A protein surface that mixes exposed hydrocarbon with positive charge poses a double problem: a partner must cover the nonpolar groups while leaving the charged ones with water or a counter-charge. The site considered here, on an ATPase AAA-type core domain-containing protein from Actinomycetes, was of this kind, a largely helical patch of leucine, valine and tryptophan interspersed with arginine.

The target sequence was: MRRVLVVGGPGSGKTTLARTLATALGVPHHDLDRVAYRAGAPDAPFHDRVRVGDDVRRASAADIAATEGWVADGLYAGWTGPLRDAADLIVWLDPPARVALCRVLRRAVAHRCRGGRDWDLRSVWRVARGARSYRSRPVGTADELRARDSANGSRTLAAFLRPAADTVVRCGSAAEVRRAVGRIVSAG

The starting design, a 63-residue minibinder that met the site with two helices, was: SSEKWEQFDELWDETYEAFEAVLARRENGDDDDEDEEAEDAFFEERLFAMHKLYLEIKEEENA

Predicted complex (target, then binder):
């Protein structure tokens, strides 16, 4: 296992898992949020985050997919087909909505306790709302997914992964994640 | 426990309705600077309350 795609909604734990797997496999980690958006000013609100154009997004996904080993994580059905198709394994993190919400809230508490002044409560609750609605969003059309990243959701992800069903491991619980990690690391 | 998860879901539903009402007021121009501090305190209280419930649930699962 040298090419792994980790997918899931807000609060699914996808970035933490992807980082762990990349270290264990000795390959680069690609946080697809950093492909999709350029960094804004450190304390700037959300409108300073610059959306990367669709051509660049697609080219970046193709470039990563062509490399020998990688772990990538994200929720971007509209332009990550090359990663889906090149992956040796796809880990789909699909915890119950209230568990995902709890993880969002826990991270927010941790930030508040550390004196995080660049992360306001409105942003916390906006992300929490997104985590809660993730499973109810309709399947995004190709045009919708190009126009707005919020069209991604659980149902869109299910449709996106259908062509690669044999390479997908769906994990709804911590125990399932641990079993999947154990298989990935010991696969040989 | 399922009882604490039900409490968690109820607290979420109450908080979500309050948050949507705040957004609706601001879009209609009813926003007041005095209300902003009270809103922040309200949502912070709810954030910690829900987190506390989560910790209790995790403690029960690990017992």
């Amino acid at each position: 296992m040298r090419r792994v795609l980790v997918v899931g909604g807000p609060g699914s734990g996808k970035t933490t898992l992807a980082r762990t797997l990349a270290t264990a496999l000795g390959v680069p980690h690609h946080d697809l949020d950093r492909v999709a958006y350029r960094a804004g000013a450190p304390d700037a609100p959300f409108h300073d985050r610059v959306r990367v154009g669709d051509d660049v997004r697609r080219a970046s996904a193709a470039d990563i997919a062509a490399t020998e080993g990688w772990v990538a994580d994200g929720l971007y059905a509209g332009w990550t087909g090359p990663l889906r198709d090149a992956a040796d394994l796809i880990v789909w993190l699909d915890p119950p909505a209230r568990v995902a919400l709890c993880r969002v809230l826990r991270r927010a508490v941790a930030h508040r306790c550390r004196g995080g002044r660049d992360w306001d409560l409105r942003s916390v609750w906006r992300v929490a709302r997104g985590a809660r609605s993730y499973r109810s969003r309709p399947v995004g059309t190709a045009d919708e997914l190009r126009a707005r990243d919020s069209a991604n959701g659980s149902r869109t992800l299910a449709a996106f992964l259908r062509p690669a069903a044999d390479t997908v491991v769906r994990c709804g619980s911590a125990a399932e994640v641990r079993r999947a990690v154990g298989r990935i690391v010991s696969a040989g | 426990s399922s009882e604490k998860w039900e409490q968690f879901d109820e607290l979420w539903d109450e908080t979500y309705e309050a948050f949507e009402a705040v957004l609706a007021r601001r879009e209609n121009g009813d926003d007041d600077d005095e209300d902003e501090e009270a809103e922040d305190a309200f949502f912070e209280e709810r954030l910690f309350a829900m987190h506390k419930l989560y910790l209790e649930i995790k403690e029960e699962e690990n017992a």

All structures and effects on binding were computed rather than measured, and may be mistaken. Each candidate was made from, and compared with, the best design up to that point, called the reference.

The first candidate combined F8L and F43Y. Binder Phe8, in the first helix, had rested against target Leu101, Cys102 and Leu105, and Phe43, in the second, against target Trp125. The pair was predicted to reduce affinity. No reliable bound structure emerged, so neither the smaller side chain nor the added hydroxyl could be singled out.

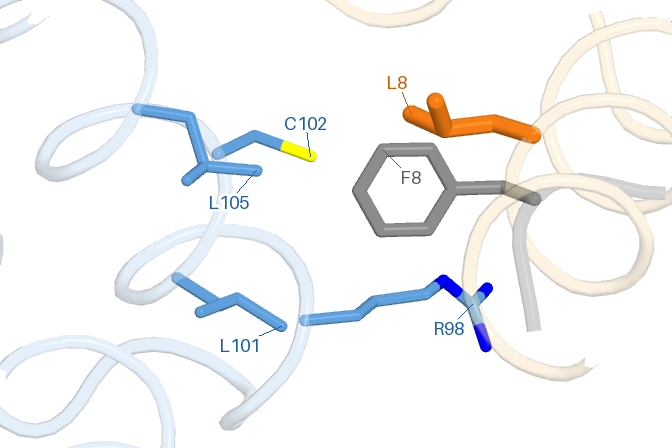
F8L near target Leu101, Cys102 and Leu105, with the old side chain gray, the new one orange and target residues blue. These views use one predicted model apiece and draw its polar contacts as dashes; the text follows the consensus of the predictions, so the two can differ.

Y54M replaced a second-helix tyrosine that touched target Cys102. The variant was computed to associate less readily than the reference. Its placement was uncertain, though a flexible thioether may have been a poor substitute for a ring with a polar tip.

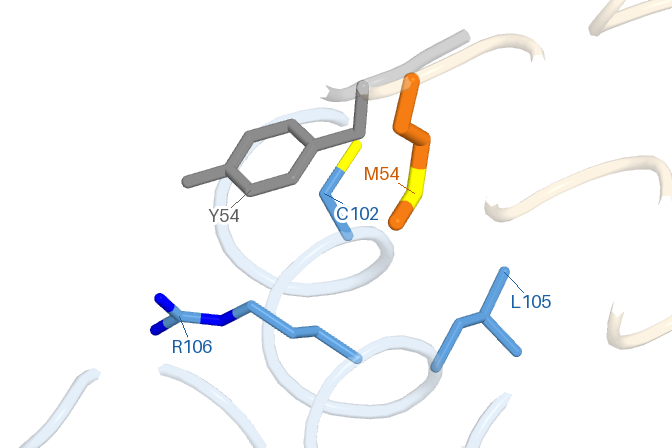
Y54M beside target Cys102, Leu105 and Arg106.

F19W and F43N altered binder phenylalanines that both lay against target Trp125, with Phe19 also meeting target Arg122. Modelling suggested that they might render the binder less potent. With no dependable complex, crowding by the indole and loss of nonpolar surface at position 43 remained conjectures.

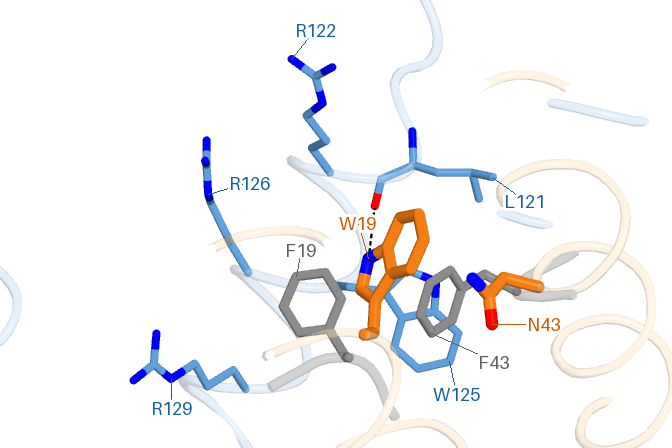
F19W and F43N around target Leu121, Arg122 and Trp125.

F8E and F19D put carboxylates where the binder's rings had covered target Leu101, Cys102 and Leu105, and Arg122 and Trp125, respectively. With these swapped in, the design ended up a weaker predicted binder. No trustworthy geometry was obtained, but the cost of dehydrating acids against nonpolar groups plausibly outweighed any attraction to the arginines.

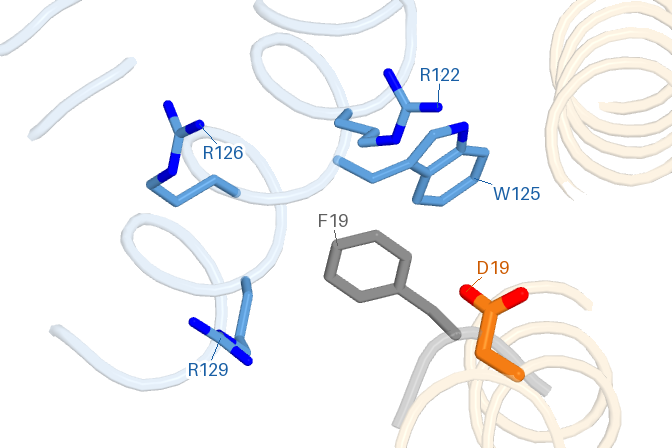
F19D, laid onto the earlier design's pose, with target Arg122, Trp125, Arg126 and Arg129.

D40Y enlarged a second-helix aspartate that abutted target Leu121. By calculation, it made the design bind worse. The tyrosine could not be placed with confidence, leaving open whether added bulk or lost charge mattered.

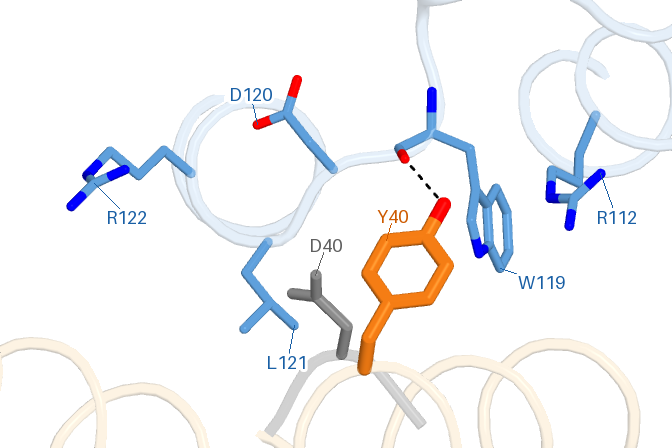
D40Y near target Arg112, Asp120 and Leu121.

L47I moved the branch point of a second-helix leucine that touched target Leu105 and Val109. It was predicted to lower affinity relative to the reference, which was still the starting design. No credible arrangement of the complex was available to explain why.

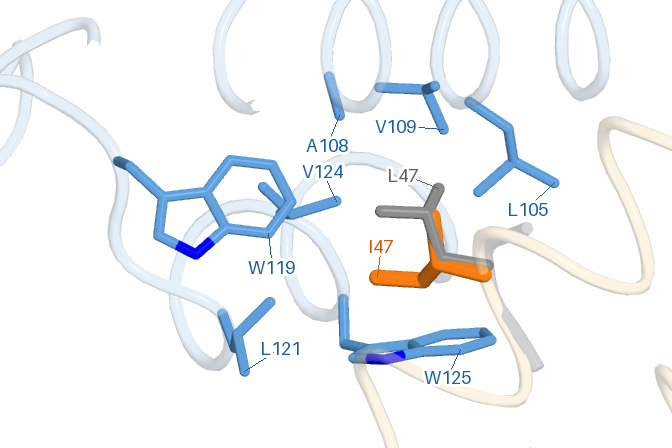
L47I among target Leu105, Ala108, Val109 and Trp125.

Y16D exchanged a first-helix tyrosine that leaned on target Arg129 for a short acid. This variant was expected to associate more readily, and it became the reference. Asp16 kept the contact with Arg129, added a salt bridge to it and formed a hydrogen bond with target Trp125. Binder Phe19 also reached target Arg126 and Arg129, although binder Trp5 and Met50 lost touch with target Cys102 and Leu105, respectively. The likely advantage was that one carboxylate could satisfy both a guanidinium group and an indole NH.

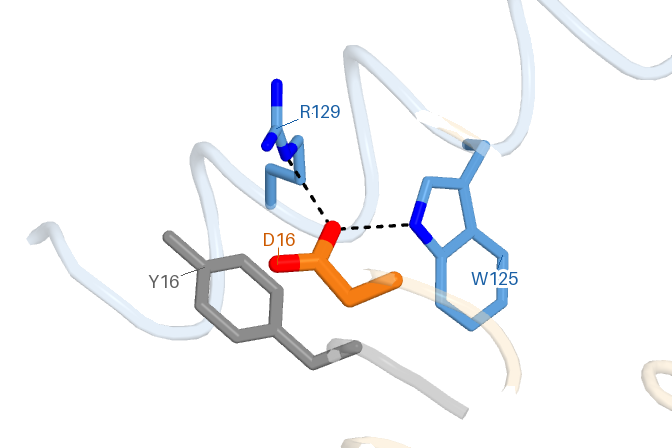
Y16D with target Trp125 and Arg129.

H51V and Y54E changed neighbouring turns of the second helix, where His51 had met target Arg106 and Val109, and Tyr54 target Cys102. The prediction was that they might make the binder more potent, and both were carried forward alongside Asp16. Val51 retained the histidine's partners and added target Leu105, while Glu54 stayed against Cys102 and formed a salt bridge with Arg106. Binder Trp5 and Met50 regained their lost contacts. Closer nonpolar fit and charge pairing could each have helped, but their shares were not separated.

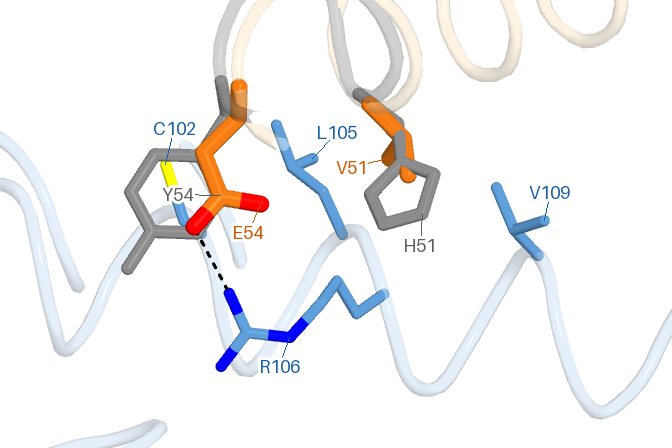
H51V and Y54E facing target Cys102, Leu105, Arg106 and Val109.

W12F shrank a first-helix ring lodged among target Leu101, Trp125, Ala128, Arg129 and Arg132. With phenylalanine in place, predicted binding was about the same, and the reference was retained. Phe12 kept all these neighbours except Arg129, and binder Asp13 gained a salt bridge to target Arg132. A smaller aromatic ring apparently sufficed, perhaps aided by that pairing.

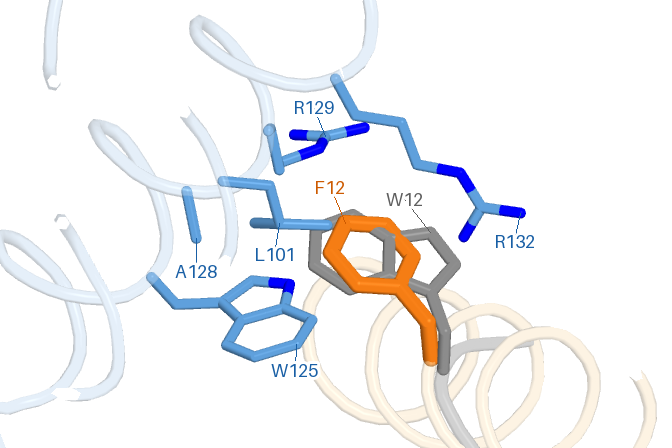
W12F amid target Leu101, Trp125, Ala128, Arg129 and Arg132.

D9E lengthened a first-helix acid that formed salt bridges with target Arg98 and Arg132. The mutation was predicted to roughly preserve affinity and was not adopted. Glu9 made the same bridges, suggesting that the flexible arginines could accommodate either length. Elsewhere, binder Glu44 lost a bridge to target Arg117.

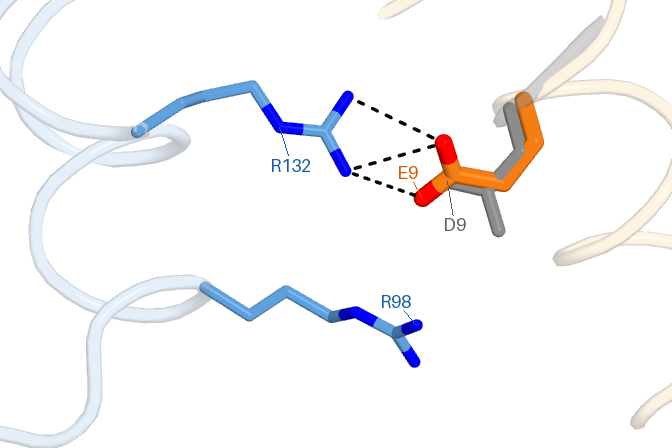
D9E with target Arg98 and Arg132.

R26K and E44D both conserved charge. Binder Arg26 had lain against the similarly charged target Arg122, while Glu44 had paired with target Arg112 and Arg117 and touched Leu121. The candidate was modelled as associating less readily. Lys26 remained against Arg122, Asp44 kept only Arg112, and binder Phe48 lost its contact with that arginine. Insufficient reach at position 44 was a plausible cause, although the mutations were not tested apart.

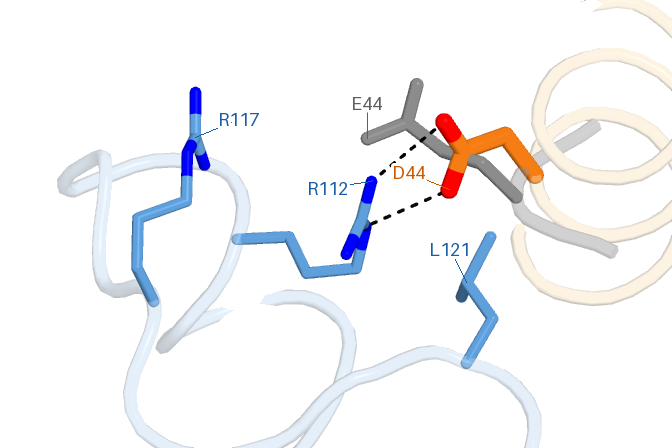
E44D near target Arg112, Arg117 and Leu121.

D16Y restored the original tyrosine in place of the aspartate that engaged target Trp125 and Arg129. Calculation indicated that this could leave the binder far less potent. Tyr16 lay against target Arg129 and Arg132 with neither the salt bridge nor the hydrogen bond. Binder Phe43 gained contact with Trp125, and Glu44 lost its bridge to target Arg117. Ring packing seemed unable to replace the polar bonds at position 16.

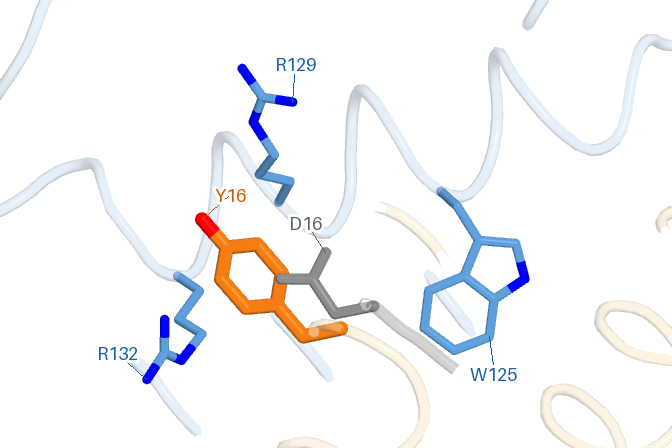
D16Y with target Trp125, Arg129 and Arg132.

F8R introduced a cation where binder Phe8 covered target Leu101, Cys102 and Leu105. The exchange gave a much weaker predicted binder. Arg8 made none of those contacts and sat near target Arg98, while binder Asp9 lost its bridge to target Arg132. Lost packing and repulsion probably acted together, outweighing a new bridge between binder Glu36 and target Arg122.

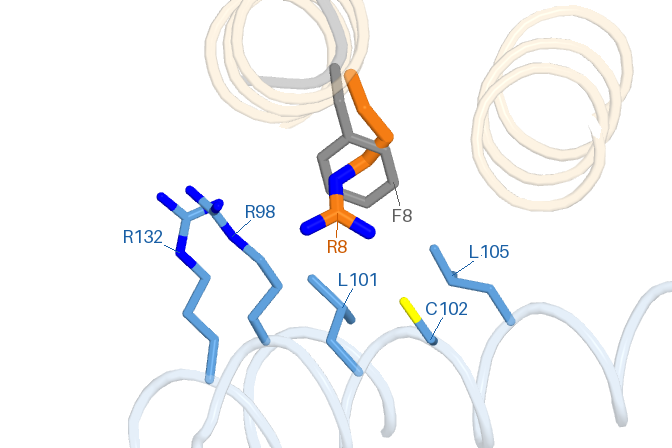
F8R beside target Arg98, Leu101, Cys102 and Leu105.

L47I was tried again, now in the reference bearing Asp16, Val51 and Glu54, where Leu47 touched target Leu105, Ala108 and Val109. It was computed to make the design bind better and was kept. Ile47 held on to Leu105 and traded the others for target Trp125. Binder Glu39 met target Arg122, and Asp40 hydrogen-bonded to the backbone of target Leu121, though close to the like-charged Asp120. Binder Phe8 and Arg26 no longer pressed against Leu105 and Arg122, respectively. Since the same mutation had fared worse earlier, its value probably depended on how the intervening mutations seated the helices.

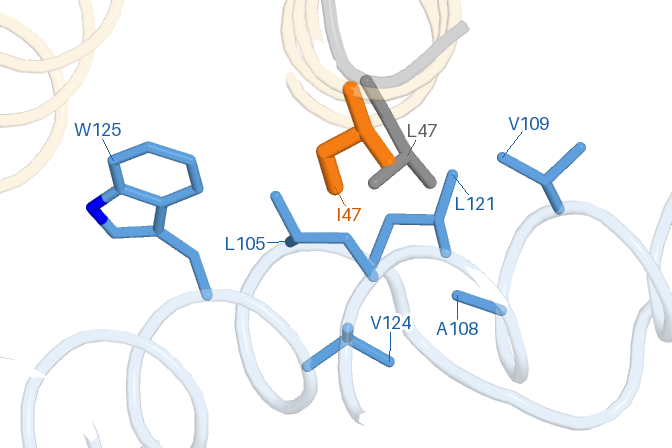
L47I with target Leu105, Ala108, Val109 and Trp125.

V51D and E54W replaced the binder valine touching target Leu105, Arg106 and Val109, and the glutamate that met target Cys102 and paired with Arg106. Affinity was predicted to stay about level, so the reference stood. Asp51 took over the salt bridge but lost Leu105, Trp54 lay against Cys102 and Arg106, and binder Leu55 also reached that arginine, while Lys58 was no longer near it. Arg106 could apparently receive its counter-charge from either turn of the helix.

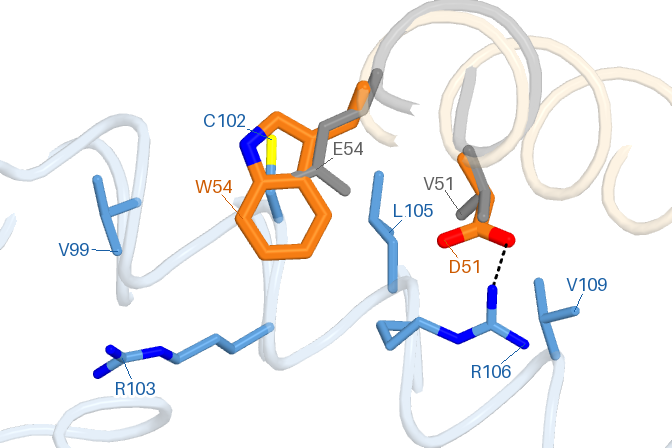
V51D and E54W opposite target Cys102, Leu105, Arg106 and Val109.

The best design carried Y16D, L47I, H51V and Y54E. It had a confidently modelled interface and was predicted to bind far better than the starting design.

Its sequence was: SSEKWEQFDELWDETDEAFEAVLARRENGDDDDEDEEAEDAFFEERIFAMVKLELEIKEEENA

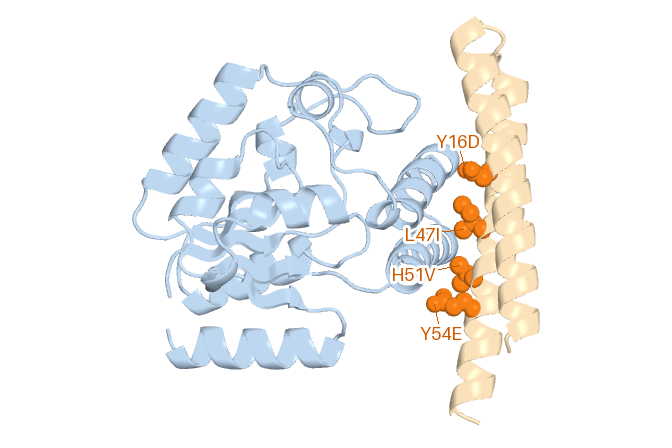
The whole final complex, with the target pale blue, the binder pale orange and side chains that differ from the start as orange spheres.

Overall, the predictions favored a nonpolar core bordered by acids. In the binder's core, Phe8, Phe19, Phe43 and an aromatic residue at position 12 covered the target from Leu101 to Trp125, joined by Val51 and, once the other mutations were present, Ile47. The clearest single preference was for aspartate at binder position 16, serving target Trp125 and Arg129. Either acid suited position 9, while paired mutations pointed less firmly to glutamate at 44 and to an acid at 51 or 54 for target Arg106. The predictions disfavored charge in place of Phe8, the tested combinations that replaced the core phenylalanines, tyrosine at 16 or 40, and methionine at 54. Added negative charge was favored where it could reach an arginine while leaving the nonpolar patch covered.